# Designing a minibinder against ErpA

The target is the iron-sulfur cluster insertion protein ErpA from Clostridiaceae.

Target sequence: MDFIKISDLAYDEFKKFLTENKITYPAIRIYLEGMSCHGPCFNISADSKTENDLIQRVKDIDFIVNKDLFIQFSGFIFLCGSENGLGGFTIEPVFKPDIPSNCGSCHGCEN

Starting binder sequence: SEERRKAIVNALKELVKKNFRNHPAYDTIMEMLDELAESPSEEVAYLLRENLKYHSKRAGISFKEFEELLDILMN

Co-folded model of the target and the binder:
């Protein structure tokens, strides 16, 4: 079951990053770091698969994500700095939920 | 039972085309349906049900017809 979209360029840059930082964990988790007025913010961490996770192997890297995140966001687009123009890796959801006109506040400072 | 599974998947595809044609989750939902047409999977069927339920609710689309076909598919 595929939930991540990643180019060969983004994969190569990310693999290089993991190697240079000596990251050898079993898998790379995509998780929701918080919600902002501009939408969801996703990040990655080294983690292990649980029964509530989906797993997808991309060449030599296992990615994991909580099933509920996949249900809510319909997949994830992983970009490197040259693809996003931002100098680092970004993750964007395939489905961006509507942000209420009165979202309770920008949760980025509290979560 | 393969013939039955493919017929139900095709019926689900038609409902998805009718209700979700321009929805951002359309391709993801269709990919899950394609996978179920090729091979039975309880996990993929669960994810499909939950995706359709979630997105139907948010789009104001009735989940009842989807649920009926999904119940037949899973039994």
């Amino acid at each position: 079951m595929d939930f991540i979209k990643i180019s060969d360029l983004a994969y190569d840059e990310f693999k290089k990053f993991l190697t240079e930082n000596k990251i050898t964990y079993p898998a790379i988790r995509i998780y929701l770091e918080g919600m902002s007025c501009h939408g969801p913010c996703f990040n990655i961490s080294a983690d292990s698969k649980t029964e509530n996770d989906l797993i997808q192997r991309v060449k030599d890297i296992d990615f994991i994500v909580n099933k509920d995140l996949f249900i809510q966001f319909s997949g994830f687009i992983f970009l490197c700095g040259s693809e996003n123009g931002l100098g680092g890796f970004t993750i964007e959801p395939v489905f961006k939920p509507d942000i209420p006109s009165n979202c309770g506040s920008c949760h980025g400072c509290e979560n | 039972s393969e013939e039955r599974r493919k017929a139900i998947v095709n019926a689900l595809k038609e409902l998805v085309k009718k209700n979700f044609r321009n929805h951002p989750a359309y391709d993801t939902i269709m990919e899950m349906l394609d996978e179920l047409a090729e091979s039975p999977s309880e996990e993929v069927a669960y994810l499909l049900r939950e995706n359709l339920k979630y997105h139907s609710k948010r789009a104001g689309i009735s989940f009842k017809e989807f649920e009926e076909l999904l119940d037949i598919l899973m039994n």

All structures and binding outcomes here are computed predictions, and experiments might show something different.

## The binder helices facing target Phe70 and Ile71

Problem: Does T28V+M32R+E50P give better predicted affinity than the starting design has?

Solution: No, predicted affinity is far poorer, and the variant has no reliable placement on the target. In the starting binder, Thr28 rests against target Phe70 and Ser74 and hydrogen bonds to the Ser74 backbone. Binder Met32 meets target Met1 and Phe70, while binder Glu50 lies against target Ile71. Valine lacks threonine's hydroxyl, arginine brings charge to a greasy patch, and proline can break helix 3, so any of them could be responsible.

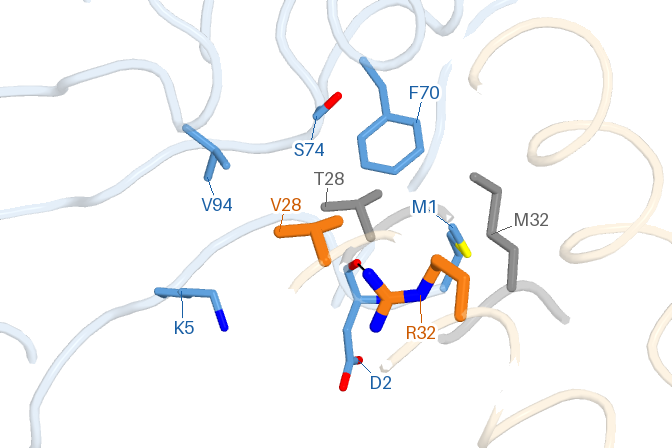
T28V and M32R near target Met1, Phe70 and Ser74, with old side chains gray, new ones orange and target residues blue. Each close-up shows one of several predicted models, with close polar atoms joined by dashes; the text goes by what most predictions agree on, which may be fewer bonds.

Problem: Is the A37S variant predicted to be an improvement?

Solution: No, it is roughly equal. Neither alanine nor serine at this spot on binder helix 2 keeps a contact with the target, and the swap is not kept.

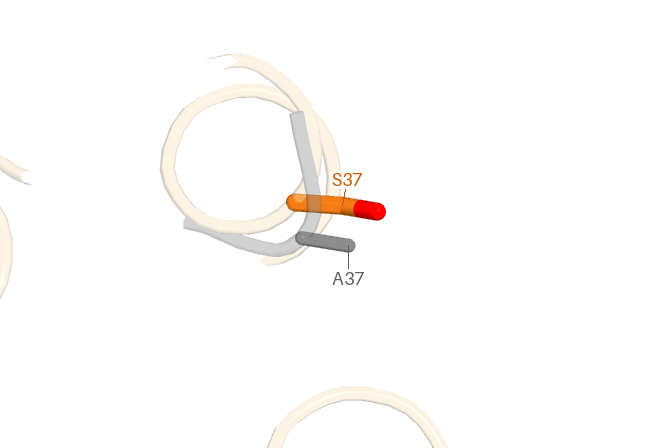
A37S, with no target residue close enough to draw.

Problem: How does predicted binding shift, if at all, with T28L+E50V+H55N?

Solution: It shifts sharply downward, leaving no dependable model of the complex. Binder Thr28 and Glu50 change again, along with His55, which hydrogen bonds to target Ser74 and leans on target Phe95. Disturbing two hydrogen bond partners of Ser74 may be costly, though the three effects cannot be separated.

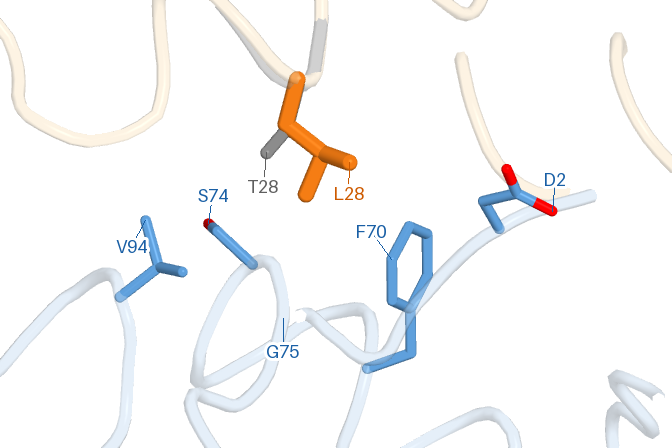
T28L, overlaid on the earlier pose, near target Phe70, Ser74 and Val94.

Problem: If we introduce A25S+E43A+N51E, should we expect the binder to improve?

Solution: No, expect a large decline, with no clear binding arrangement. Binder Ala25 originally grazes target Ser74, and binder Asn51 grazes target Phe70, Ile71 and Ser74. Alanine cannot keep the salt bridge from binder Glu43 to target Lys67, and Glu51 puts a charge near hydrophobic side chains. Either is a plausible cause.

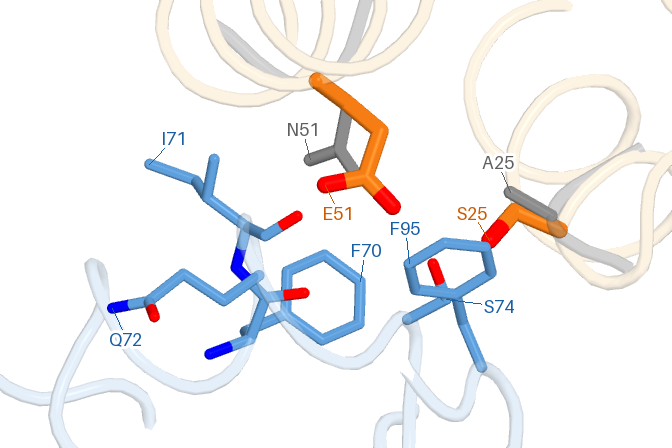
N51E and A25S, overlaid on the earlier pose, near target Phe70, Ile71 and Ser74.

## Helix 3 and the surface around target Lys67

Problem: What happens to predicted binding when the binder carries L47F?

Solution: It deteriorates. Binder Leu47 nestles against target Leu54, Lys67 and Ile71. Phenylalanine keeps these and also reaches target Met1 and Phe70, but binder Glu43 loses its salt bridge to Lys67. The larger ring may disturb that pairing, and touching more residues does not guarantee a better fit.

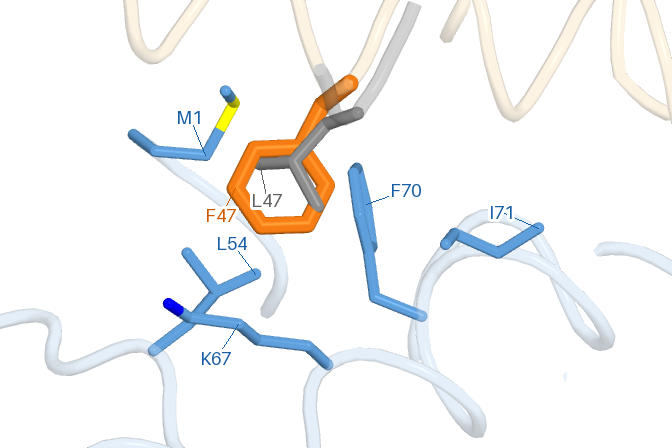
L47F among target Met1, Leu54, Lys67, Phe70 and Ile71.

Problem: Does H23M+E43V+R58L raise predicted affinity?

Solution: No, predicted affinity falls a long way, and the binder's placement becomes uncertain. Before the swaps, binder His23 rests on target Phe95, and binder Arg58 only skims target Phe95, Pro97 and Asp98. Valine removes the charge that binder Glu43 offers target Lys67, which again casts suspicion on losing the salt bridge without isolating it.

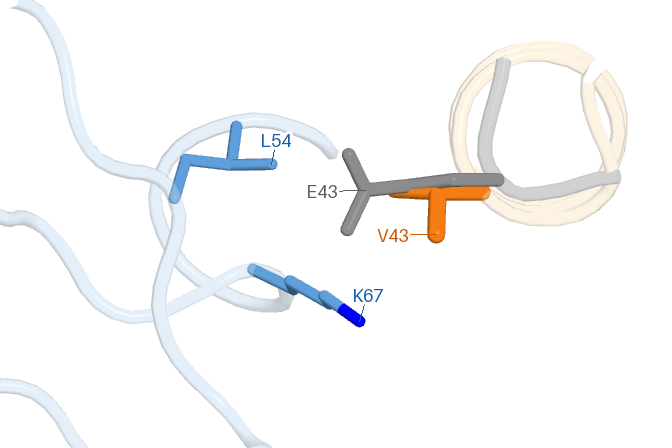
E43V, overlaid on the earlier pose, beside target Leu54 and Lys67.

Problem: Is N51D predicted to improve on the best design so far?

Solution: No, it is a step backward. Aspartate brushes target Phe70, Ile71 and Ser74 just as asparagine does, so the contacts do not explain the loss. Since the two are similar in shape, the likely cost is a negative charge beside a largely nonpolar surface.

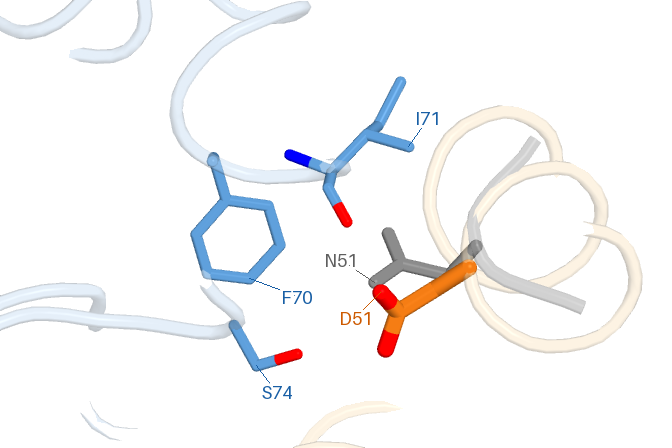
N51D beside target Phe70, Ile71 and Ser74.

Problem: How does modelled binding respond to L47R?

Solution: It drops steeply, and no convincing complex emerges. Binder Leu47 offers a compact hydrocarbon surface to target Leu54, Lys67 and Ile71. Arginine is longer and positively charged, so it probably fits badly and may also repel Lys67. The starting design remains the best so far.

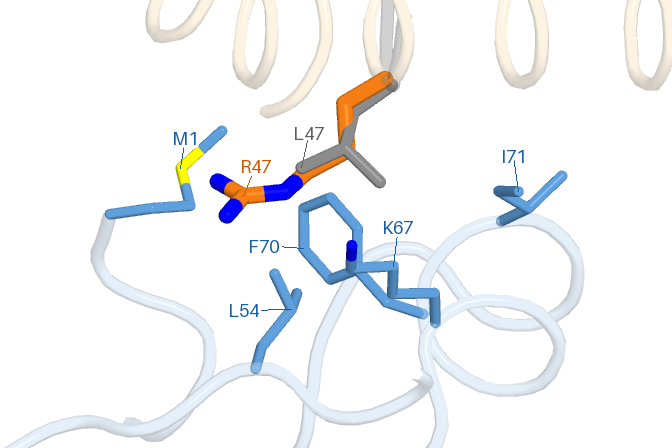
L47R, overlaid on the earlier pose, among target Leu54, Lys67, Phe70 and Ile71.

## The binder's framework and the area around target Ser74

Problem: Should we expect an improvement from E3S+K17R+L52I?

Solution: Yes, improvement is expected, and all three swaps are carried forward. None of these binder positions, 3 and 17 on helix 1 or 52 on helix 3, holds a lasting target contact before or after. An effect on the binder's own fold is possible, but the contacts offer no explanation.

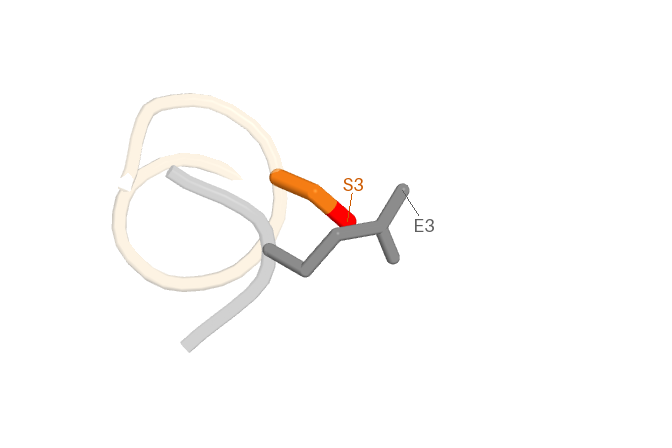
E3S, with no target residue close enough to draw.

Problem: What happens to predicted binding when the binder carries A25Q?

Solution: It deteriorates severely, and the variant cannot be placed with confidence. Binder Ala25, on helix 2, makes only glancing contact with target Ser74. So large a loss from one swap suggests there is little room here for a side chain as long as glutamine's.

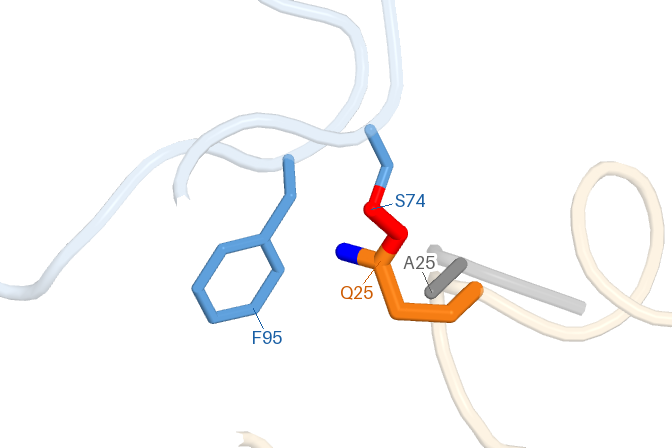
A25Q near target Ser74 and Phe95.

Problem: Does M32G+V44T+N51M give better predicted affinity than the best design so far?

Solution: Yes, predicted affinity is better, and these swaps are kept. Binder Met51 packs against target Phe70, which asparagine only brushed. Binder Gly32 gives up methionine's contact with Phe70 and just grazes target Met1, while binder Thr44 keeps valine's contact with Met1. Binder Leu47 and Leu48 now also close around target Met1, and binder Glu35 hydrogen bonds to its backbone. A nonpolar partner may suit Phe70, and glycine may make room for Met1, but no single swap can claim the gain.

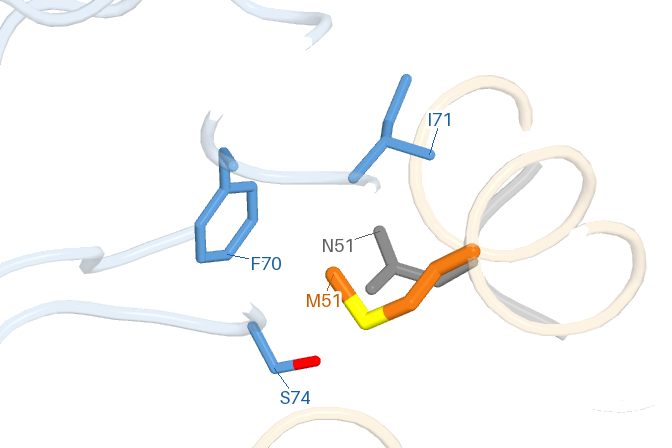
N51M beside target Phe70, Ile71 and Ser74.

Problem: Is the H55Y variant predicted to be an improvement?

Solution: No, it is a step backward. Like binder His55, tyrosine hydrogen bonds to target Ser74 and the Ile71 backbone and rests on Phe95. Binder Met51 even gains contact with target Ile71. These contacts leave the decline unexplained, although the bulkier ring may fit less comfortably.

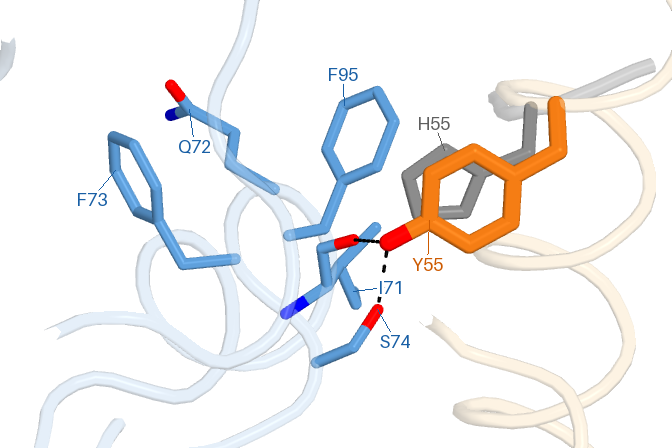
H55Y among target Ile71, Gln72, Ser74 and Phe95.

## The rim, from target Met1 to Ser74

Problem: How does predicted binding shift, if at all, with A25N+E35Q+L48K?

Solution: It shifts far downward, with no trustworthy bound structure. Binder Glu35 and Leu48 both lie against target Met1 beforehand, and lysine would bring a charge to that nonpolar side chain. Asparagine also enlarges binder position 25 near target Ser74, where glutamine fared badly. The blame could lie in several places.

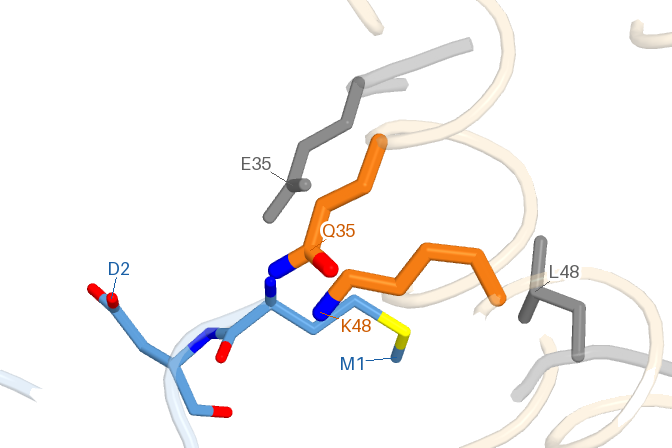
E35Q and L48K, overlaid on the earlier pose, near target Met1 and Asp2.

Problem: If we introduce A25D+E43H+R58N, should we expect a better binder?

Solution: No, expect a steep decline and no well-defined complex. Binder Arg58 has no regular target contact in the best design so far, making the other swaps likelier causes. Aspartate adds bulk and charge near target Ser74, and histidine replaces binder Glu43, which touches target Leu54 and pairs with Lys67.

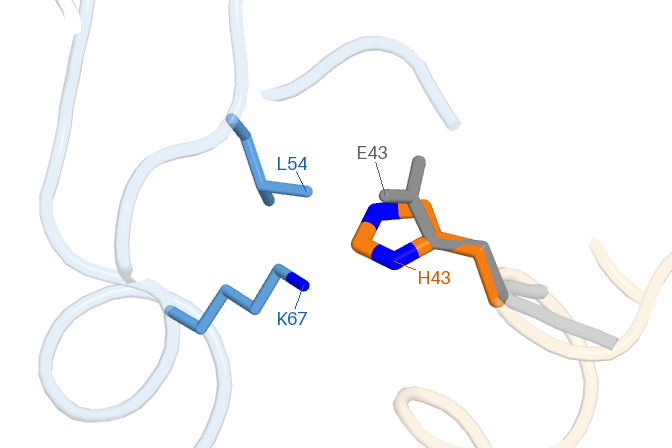
E43H, overlaid on the earlier pose, beside target Leu54 and Lys67.

Problem: What happens to modelled binding with L47I+L48N+M51I?

Solution: It stays about level, so the swaps are not adopted. Binder Ile47 retains leucine's contacts with target Met1, Leu54, Lys67, Phe70 and Ile71. Binder Ile51 meets target Ser74 as well as Phe70, while binder Asn48 scarcely reaches target Met1. Binder Glu43 gains packing against target Lys67, but binder His55 loses its bond to the target Ile71 backbone. Gains and losses may cancel, with positions 47 and 51 still suitably nonpolar.

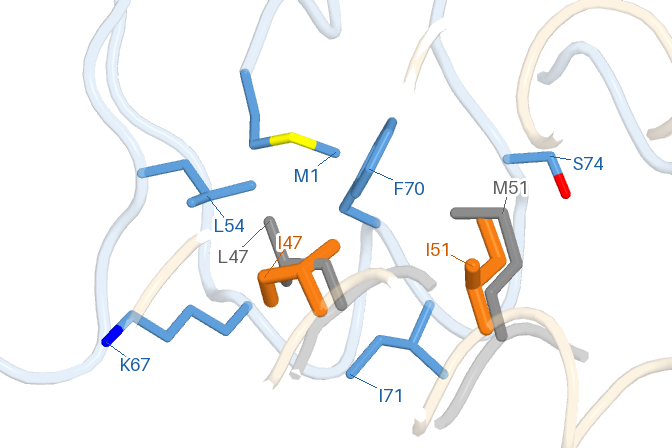
L47I and M51I near target Met1, Leu54, Lys67, Phe70, Ile71 and Ser74.

Problem: Does A25P+L48R+E50D improve predicted affinity?

Solution: No, predicted affinity is much poorer, and how the variant would sit is unclear. Proline may distort binder helix 2 near target Ser74, arginine replaces a nonpolar partner of target Met1, and aspartate may be too short to lie against target Ile71 as binder Glu50 does. Their shares of the loss are unknown.

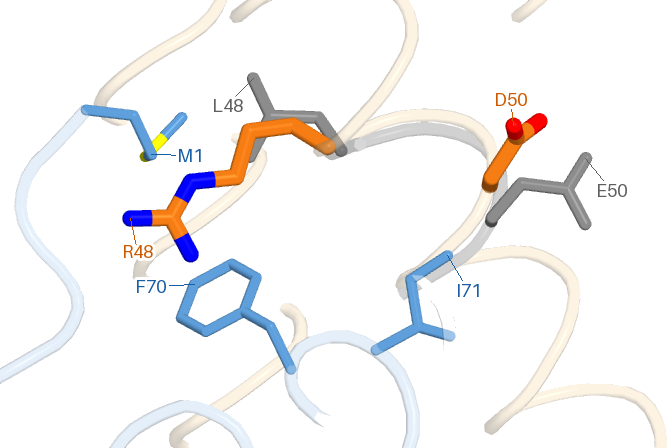
L48R and E50D, overlaid on the earlier pose, near target Met1, Phe70 and Ile71.

Problem: Is A25S predicted to improve on the best design so far?

Solution: Yes, it is an improvement, and it is kept. Where alanine only grazed target Ser74, binder Ser25 forms a hydrogen bond, and binder His55 gains one to the target Gln72 backbone. Serine seems small enough to fit while supplying a useful hydroxyl. The same swap appeared in A25S+E43A+N51E on the starting design, so a losing combination need not condemn each of its members.

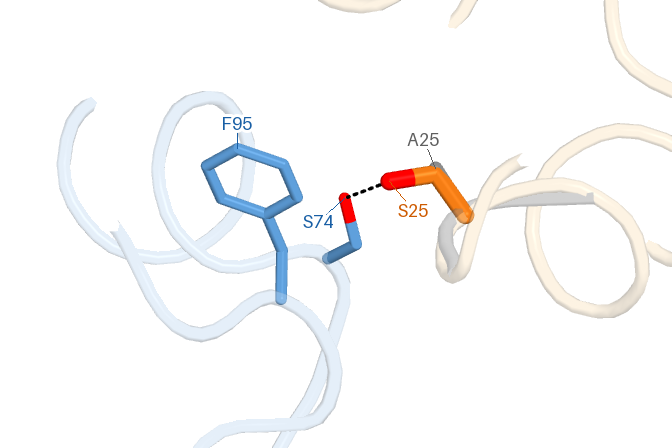
A25S near target Ser74 and Phe95.

Problem: How does predicted binding shift, if at all, with E35H?

Solution: It does not shift appreciably, and glutamate stays. Binder Glu35 lies against target Met1 and hydrogen bonds to its backbone, whereas histidine keeps no stable contact. That interaction appears to contribute little, perhaps because water readily replaces a hydrogen bond at the end of a chain.

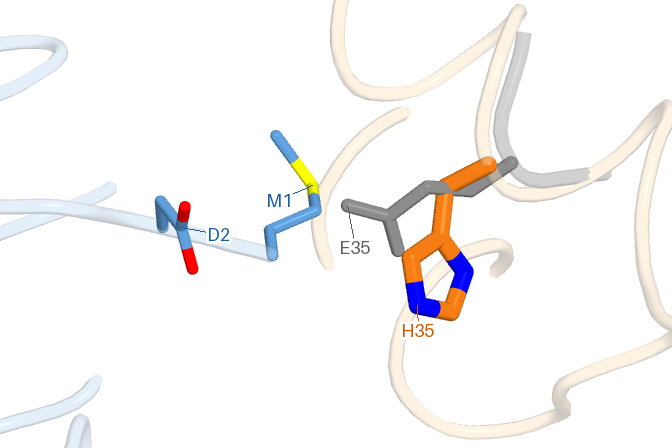
E35H near target Met1 and Asp2.

## The whole interface

The best design overall carries E3S+K17R+A25S+M32G+V44T+N51M+L52I. It is predicted to be far better than the start, and its interface is modelled with confidence.

Final binder sequence: SESRRKAIVNALKELVRKNFRNHPSYDTIMEGLDELAESPSEETAYLLREMIKYHSKRAGISFKEFEELLDILMN

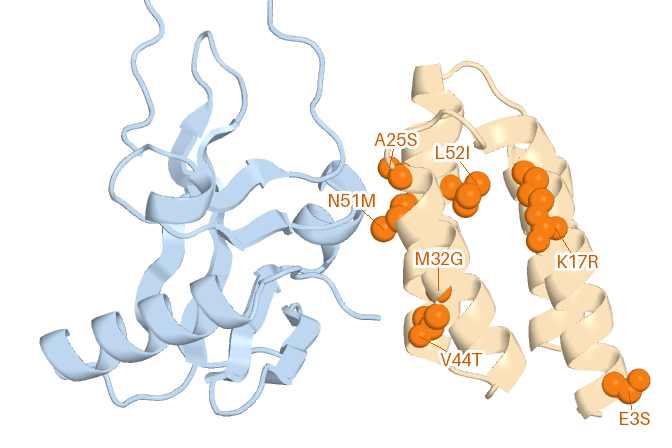
The final complex, with the target pale blue, the binder pale orange and side chains that differ from the start as orange spheres.

The predictions favor a nonpolar center over target Met1, Leu54, Phe70 and Ile71. Binder position 47 suits leucine and position 51 methionine, with isoleucines tolerated in one combined variant. Binder Thr44 and Leu48 flank target Met1, with the small Gly32 nearby, while binder Glu50 and Tyr54 cover target Ile71.

Around that center, they favor well-fitted polar groups. Binder Ser25, Thr28 and His55 all hydrogen bond to target Ser74, and His55 also reaches the backbone of target Ile71 and Gln72. Binder His23, Pro24 and His55 rest against target Phe95. An acid at binder position 43 looks worth keeping for target Lys67, since every variant that loses this salt bridge declines, though none tests it alone.

The predictions argue against phenylalanine or arginine at binder position 47, a negative charge at 51, tyrosine at 55 and a long side chain at 25. Less certainly, because those swaps come only in groups, they also discourage prolines in the contact helices, a positive charge at 48 and removal of the hydroxyl at 28.